The target is the DUF1284 domain-containing protein from Oscillospiraceae, of which this sequence may be one domain: MSGPLPLRPHHALCLRFFVGKGYGDDFVSGMAAVQNRLREHPDGRVVLTGGADRVCARCPNNAGGVCASAEKSSRYDEKCLSAFGLSLGQILTWSELEKIAQRVVLSPAARAAVCSDCRWDSVCREQQEKIRASR

The starting binder, a minibinder of 78 residues: SSSEYEREMRTIRKIMEAYMENYPKYSKRLEEMRRAGASYQERSEYLVKVARELAKERGLEAPEVLLRATAIMMMMMH

Predicted structure:
Amino acid sequence: MSGPLPLRPHHALCLRFFVGKGYGDDFVSGMAAVQNRLREHPDGRVVLTGGADRVCARCPNNAGGVCASAEKSSRYDEKCLSAFGLSLGQILTWSELEKIAQRVVLSPAARAAVCSDCRWDSVCREQQEKIRASR
Amino acid sequence: SSSEYEREMRTIRKIMEAYMENYPKYSKRLEEMRRAGASYQERSEYLVKVARELAKERGLEAPEVLLRATAIMMMMMH
């Protein structure tokens, strides 16, 4: 039926933190749709991509398939790949990727290292603390 | 929590102190890798290995996620 879902590395973290906040209503709806699809299909495959994915499709910074802040988001992707120990083009199940992203979420220093220049850092930090507390 | 962050950062700082003791060696190796075309990821993986070795030499317990965080911070110094 389907090949692996393309997913930018930093979107694996954003999806873990997502609580209905973002750039605007279209983006929030798009993020929710991706999150629900992945939640319903944890054995579904994803492929780590440096290009736009379905999350980017609803982002206001997406100008015709190209991110308007591509330089910043590429650096963010690089840090995420390093933190995950994964590479672009790598295919894994969402369940596997979610566990790797969770290890970063559970480490405040690792999250800070990856997310230091993220626009949504305060929201992500609050969610990280809630996730840790729910253990 | 802020106490977990502080504990993690104490470990990272000790590794970074060890790294700084021989910084010219690491800086030279990374420049050689960059000139040879090594990607960010390849250079970062080298630094993960360096962080792991330094943590071991100092008797520090650092899970893999912290070693990788340390490598990201090391990359930011170059």

All structures and all changes in binding described here are computed, the output of a model that scores predicted interfaces, and none is measured.

### Candidate 1: Y40→R

Y40 sits on the binder's second helix, where its ring rests against E78, an acidic residue on a target helix. The replacement exchanges that aromatic side chain for a long, positively charged one. If Y40→R is tested, it should come out about level with the parent sequence, here the starting design, which therefore stays in place. In the model, R40 forms a salt bridge with E78, while neighboring Q41 loses its packing against the target's L81. The gain of a charge pair and the loss of a nearby contact may roughly cancel.

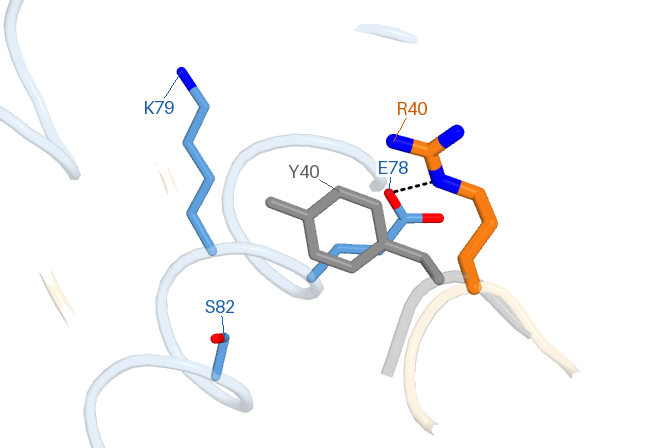
Close-up of Y40→R with target residues E78, K79 and S82; the old side chain is gray, the new one orange and the target blue. In every panel, a dashed line is a polar contact in that particular model; the discussion ignores those that don't recur across predictions.

### Candidate 2: E8→D, S44→A and A69→L

Three binder helices change at once. E8, on helix 1, hydrogen-bonds to the target's S107 and to the backbone of A109, and packs against both. S44, on helix 2, hydrogen-bonds to S82. A69, on helix 3, packs on A110. Against the target, the triple variant is predicted to perform far worse than the parent sequence, which is kept. The model no longer settles on a binding arrangement, so no new contacts can be read. S44→A certainly removes a hydroxyl that was hydrogen-bonding, but the share of each replacement in the loss cannot be separated here.

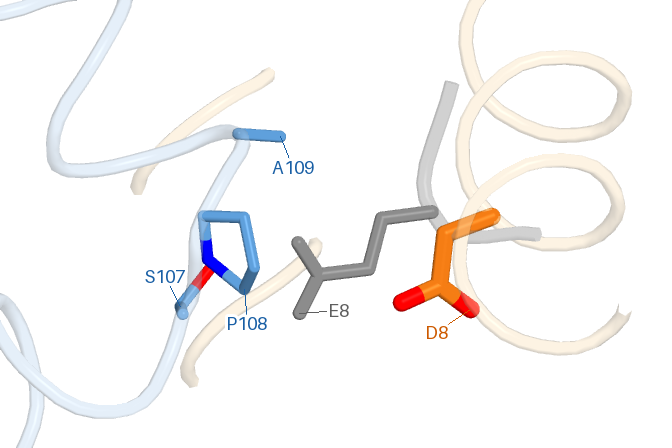
Close-up of E8→D, laid onto the earlier design's pose, with target residues S107, P108 and A109.

### Candidate 3: Q41→E, R68→Q and A69→L

Q41 packs on the target's L81 and hydrogen-bonds to the backbone of L86. R68, on helix 3, hydrogen-bonds to the backbone of S82 and packs on A83 and G85. A69 again starts out against A110. The variant's predicted affinity for the target decreases greatly, and the parent sequence is unchanged. No reliable interface emerges from the model. R68→Q gives up both length and positive charge, which may weaken the hold on the S82 region, though the other two replacements could matter as much.

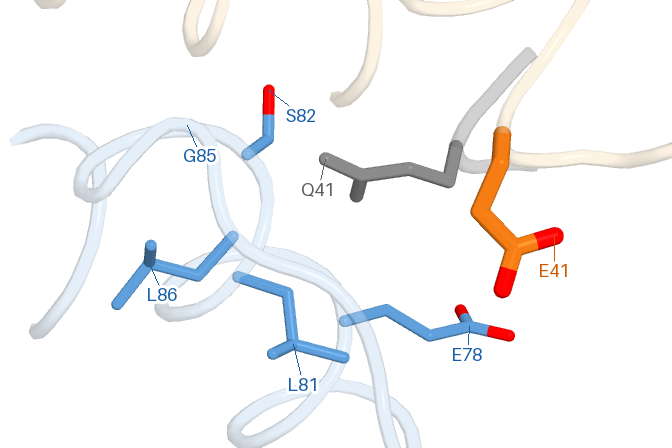
Close-up of Q41→E, laid onto the earlier design's pose, with target residues E78, L81, S82, G85 and L86.

### Candidate 4: E4→Q, S44→E and I72→V

E4, near the start of helix 1, packs on the target's P108. S44 holds its hydrogen bond to S82. I72, on helix 3, fills a patch formed by K79, S82, A83 and A113. With the parent sequence as the baseline, this combination is expected to lower affinity for the target by a wide margin, and it is not carried forward. The binding pose is too uncertain to show what the new side chains touch. One plausible contributor is S44→E, which puts a larger, charged group where a small hydroxyl fitted, but nothing isolates it.

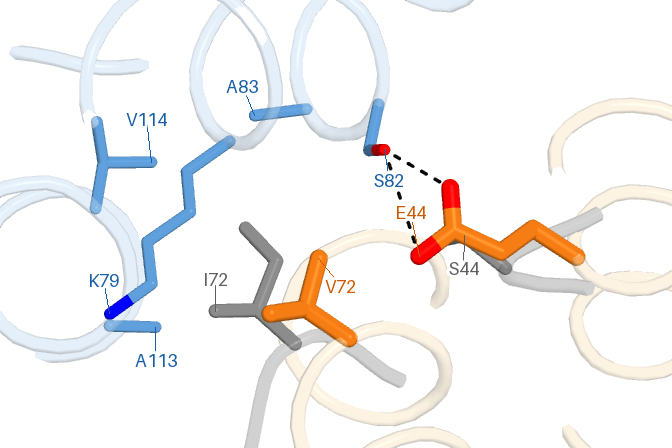
Close-up of I72→V and S44→E with target residues K79, S82, A83, A113 and V114.

### Candidate 5: E8→P, S44→N and I72→V

E8 contributes its hydrogen bonds to S107 and the A109 backbone, S44 its hydrogen bond to S82, and I72 its packing across K79, S82, A83 and A113. This variant binds the target far worse, probably, so the parent sequence stands. The model gives no dependable placement for the binder. E8→P removes the acidic group and also puts a proline, which fits poorly within a helix, into helix 1. That is a likely source of trouble, although the other two replacements may add to it.

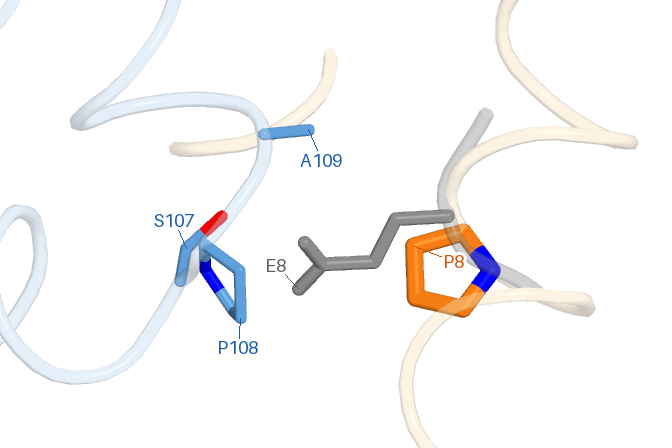
Close-up of E8→P, laid onto the earlier design's pose, with target residues S107, P108 and A109.

### Candidate 6: Q41→R, S44→M and V65→P

Q41 touches L81 and the L86 backbone, and S44 hydrogen-bonds to S82. V65, on helix 3, packs on the target's V104 and S107. If this triple variant is tested, it should come out far behind the parent sequence, which remains as before. The predicted complex is not well enough defined to list contacts. Proline is again placed inside a binder helix, this time at position 65, and S44→M trades a polar group for a greasy one. Either may contribute, and the result does not say which.

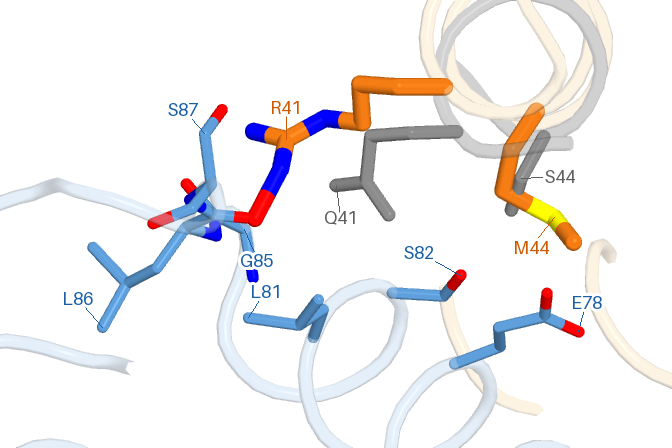
Close-up of Q41→R and S44→M with target residues E78, L81, S82, G85, L86 and S87.

### Candidate 7: Y23→R

Y23 lies on helix 1 and has no steady contact with the target. The replacement turns an aromatic side chain into a positively charged one at a site away from the modelled interface. Against the target, the Y23→R variant is predicted to perform better than the parent sequence, and R23 is carried forward into a new parent. R23 makes no steady target contact either, so the contacts do not explain the gain.

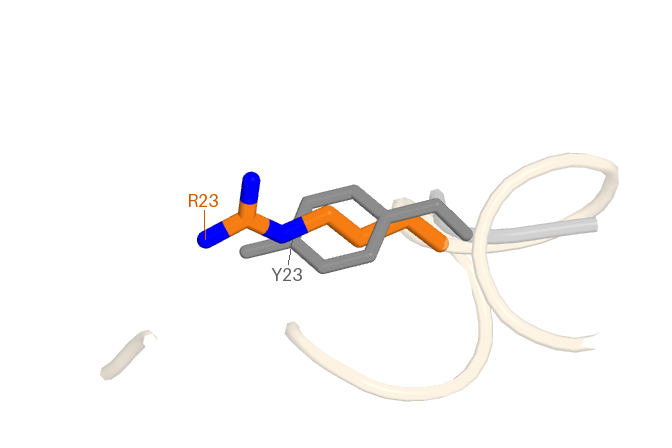
Close-up of Y23→R, where no target residue is close enough to be drawn.

### Candidate 8: Q41→M

In the current parent, Q41 packs on the target's L81. Methionine is similar in length but lacks the polar amide. The variant's affinity for the target is predicted to be maintained, and the parent sequence keeps Q41. M41 still packs on L81 and also reaches S82. The similar reach of the two side chains may explain why this exchange costs little, and it suggests that the amide is not essential here.

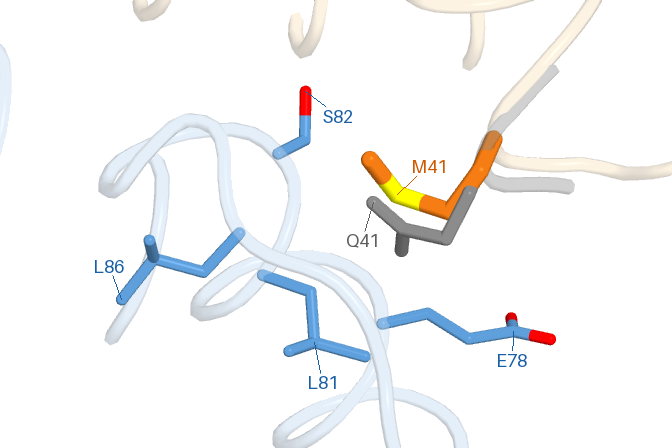
Close-up of Q41→M with target residues E78, L81, S82 and L86.

### Candidate 9: I12→N, A69→L and M76→D

I12, on helix 1, only grazes the target's A109. A69 packs on A110, and M76, toward the end of helix 3, makes a marginal contact with K79. With the parent sequence as the baseline, the three replacements together are expected to lower affinity for the target severely, and none is kept. The model loses confidence in how the partners meet. Since I12 and M76 touch the target so lightly, lost contacts there seem a thin explanation. A69→L, which adds bulk against A110, may matter more, but it is not tested alone.

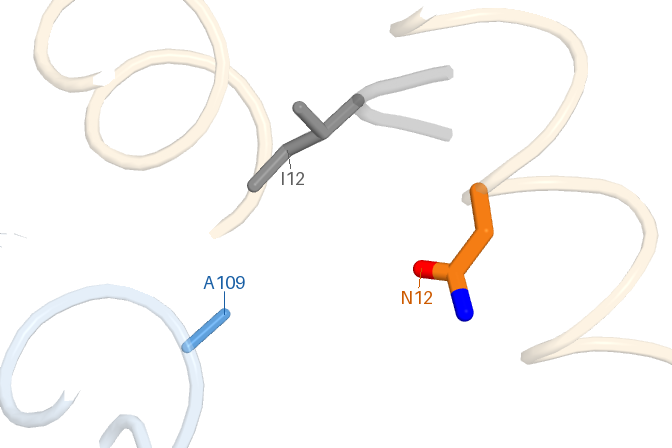
Close-up of I12→N, laid onto the earlier design's pose, with target residue A109.

### Candidate 10: E31→R, Y40→R and M77→A

E31, on helix 1, and M77, near the end of helix 3, have no steady contact with the target. Y40 packs on E78, as it does in the starting design. This variant binds the target better, probably, and all three replacements join R23 in the new parent sequence. R40 forms a salt bridge with E78, while R31 and A77 touch nothing steadily. Opposite charges suit each other at position 40, yet Y40→R alone in the starting design is about neutral, so the gain belongs to the set and cannot be assigned to one member.

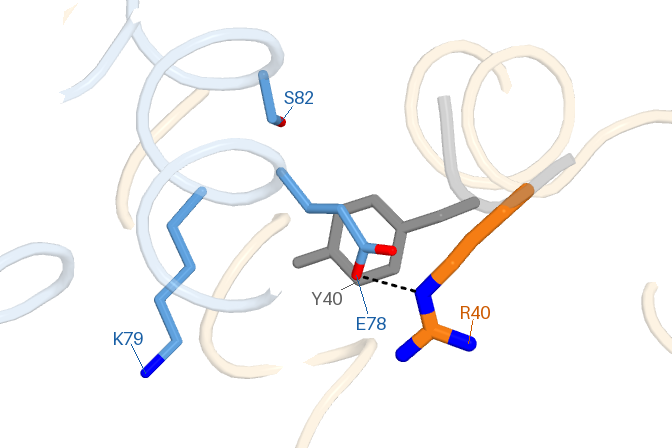
Close-up of Y40→R with target residues E78, K79 and S82.

### Candidate 11: S44→P, P63→D and M76→A

S44 hydrogen-bonds to the target's S82. P63, in a binder loop, has no steady target contact, and M76 only brushes K79. If this variant is tested, it should come out behind the parent sequence, which is retained. P44 merely grazes S82, and D63 and A76 make no steady contact. Nearby, Q41 loses its hydrogen bond to the L86 backbone and V65 its packing on S107, while R68 gains packing on G85. Proline cannot replace the serine's hydroxyl and fits poorly in a helix, a probable but unisolated cause.

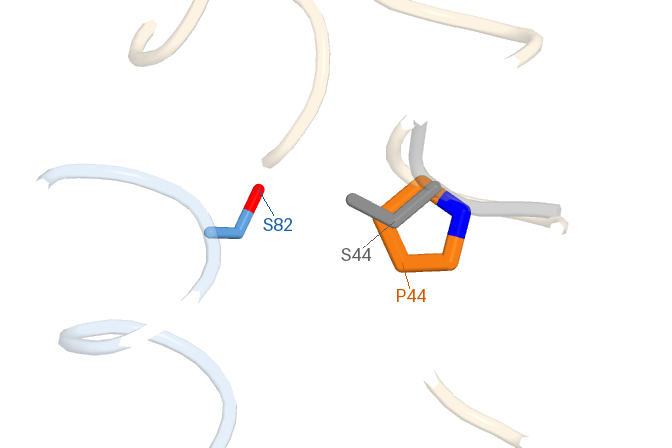
Close-up of S44→P with target residue S82.

### Candidate 12: E8→D

E8 hydrogen-bonds to S107 and the A109 backbone and packs on both residues. Aspartate keeps the negative charge on a shorter side chain. Against the target, the E8→D variant is predicted to perform worse than the parent sequence, so E8 stays. D8 barely reaches A109, and its hydrogen bonds are gone. E4 now forms a salt bridge with the target's R132 but gives up its packing on P108 and R132. With a single replacement the inference is cleaner: charge alone does not suffice, and the extra length of glutamate appears to matter.

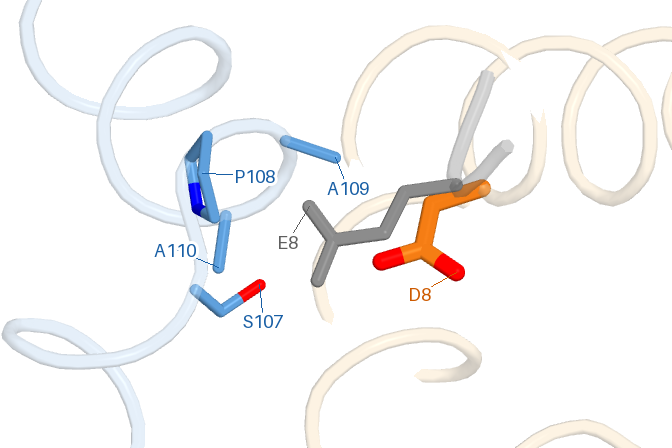
Close-up of E8→D with target residues S107, P108, A109 and A110.

### Candidate 13: T11→L, M76→A and H78→Q

T11, on helix 1, and H78, at the binder's C-terminal end, have no steady contact with the target. M76 has only its slight contact with K79. The variant's predicted affinity for the target increases, and all three replacements enter the parent sequence. None of L11, A76 or Q78 makes a steady target contact, so the interface offers no direct reason for the improvement, nor does it show which replacement matters. At the least, the faint M76 contact seems dispensable in this setting.

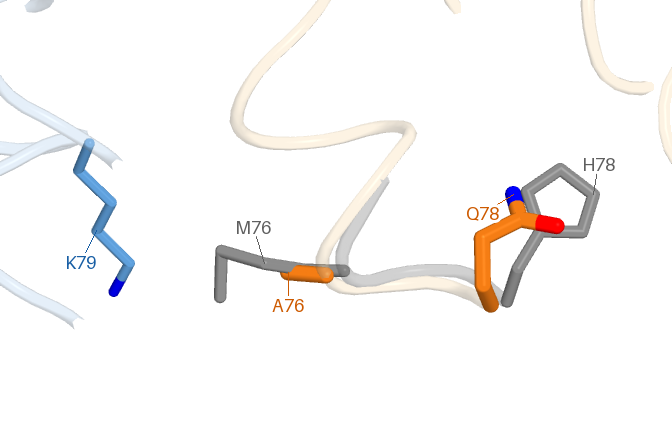
Close-up of M76→A and H78→Q with target residue K79.

### Candidate 14: E4→V, Y5→V and Q41→W

E4 packs on the target's P108 and R132, and Y5, beside it on helix 1, packs on P108 and A109. Q41 now hydrogen-bonds to both the L86 backbone and S87. With the parent sequence as the baseline, this set is expected to lower affinity for the target, and it is set aside. V4 keeps both of its neighbors, V5 retains P108 but loses A109, and W41 keeps the L86 backbone bond but not the one to S87. The smaller side chain at position 5 and the lost polar contact at 41 are both possible reasons.

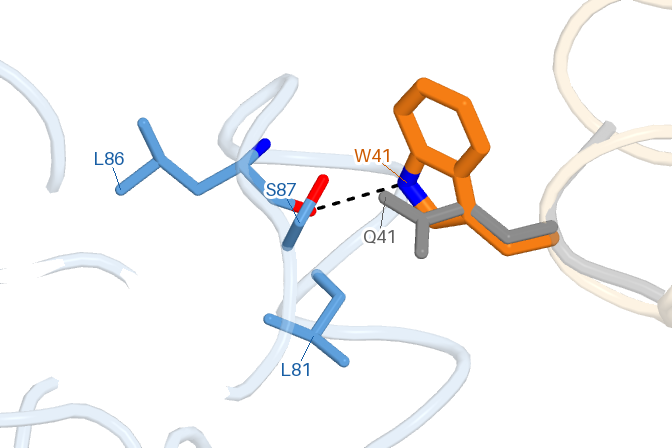
Close-up of Q41→W with target residues L81, L86 and S87.

### Candidate 15: Q41→R, R68→Y and I72→F

Q41 bonds to the L86 backbone and S87. R68 hydrogen-bonds to the S82 backbone and packs on A83, and I72 packs on K79, S82, A83 and A113. This variant binds the target far worse, probably, and the parent sequence is unchanged. No trustworthy set of contacts can be drawn from the model. R68→Y removes a positive charge and I72→F brings in a bulkier ring, so two neighboring parts of the helix 3 surface change together. Their effects cannot be told apart.

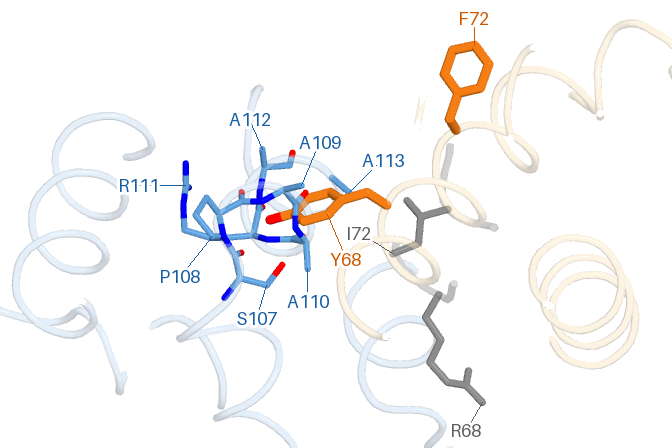
Close-up of I72→F and R68→Y, laid onto the earlier design's pose, with target residues S107 to A113.

### Candidate 16: A69→T

A69 packs on the target's A110. Threonine is somewhat larger and brings a hydroxyl. If A69→T is tested, it should come out about level with the parent sequence, which keeps A69. T69 still packs on A110, while I72 loses its contact with A113. The modest increase in size seems tolerable, perhaps because the main contact survives.

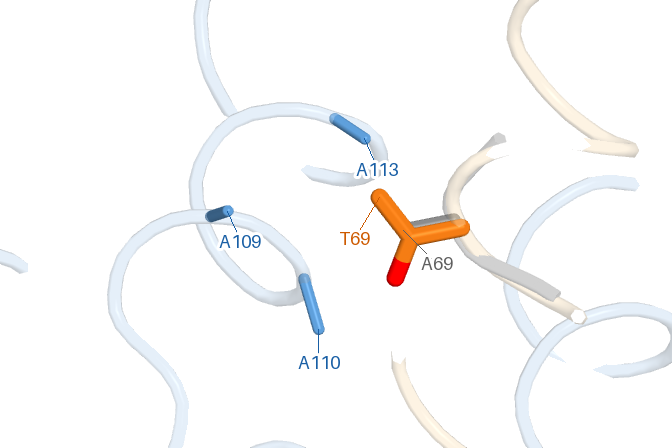
Close-up of A69→T with target residues A109, A110 and A113.

### Final sequence

The best design is the parent sequence that includes the replacements from candidates 7, 10 and 13: T11→L, Y23→R, E31→R, Y40→R, M76→A, M77→A and H78→Q. It is predicted to bind far better than the starting design, with a confident modelled interface. Of the seven new side chains, only R40 makes a steady target contact.

The final binder: SSSEYEREMRLIRKIMEAYMENRPKYSKRLREMRRAGASRQERSEYLVKVARELAKERGLEAPEVLLRATAIMMMAAQ

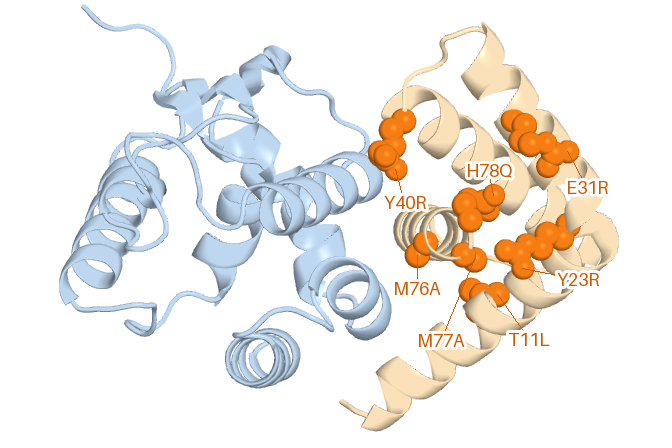
The whole final complex, with the target pale blue, the binder pale orange and the side chains that differ from the start shown as orange spheres.

### What this target wants from a binder

The predictions favor a binder whose three helices each keep a distinct role. On helix 1, position 8 wants glutamate, long enough to hydrogen-bond to S107 and the A109 backbone; aspartate alone is predicted to weaken binding. Beside it, E4 and Y5 pack around P108, though their replacements are tried only in company.

On helix 2, arginine at position 40 suits acidic E78, with a benefit that is unproven on its own. Position 41 accepts glutamine or methionine, while its charged and tryptophan variants appear only in losing sets. Position 44 is best left as serine, which bonds to S82; all five sets that alter it lose, but none tests it alone.

On helix 3, the predictions favor keeping R68 for the S82 backbone and modest hydrophobic side chains at V65, A69, I72 and M73 against the target's helices. Threonine is tolerated at 69, whereas leucine appears only in sets that fail badly. Proline within the helices is best avoided, with the caution that it is never isolated. Finally, changes away from the interface deserve attention: Y23→R is predicted to help without touching the target, for reasons the contacts do not reveal.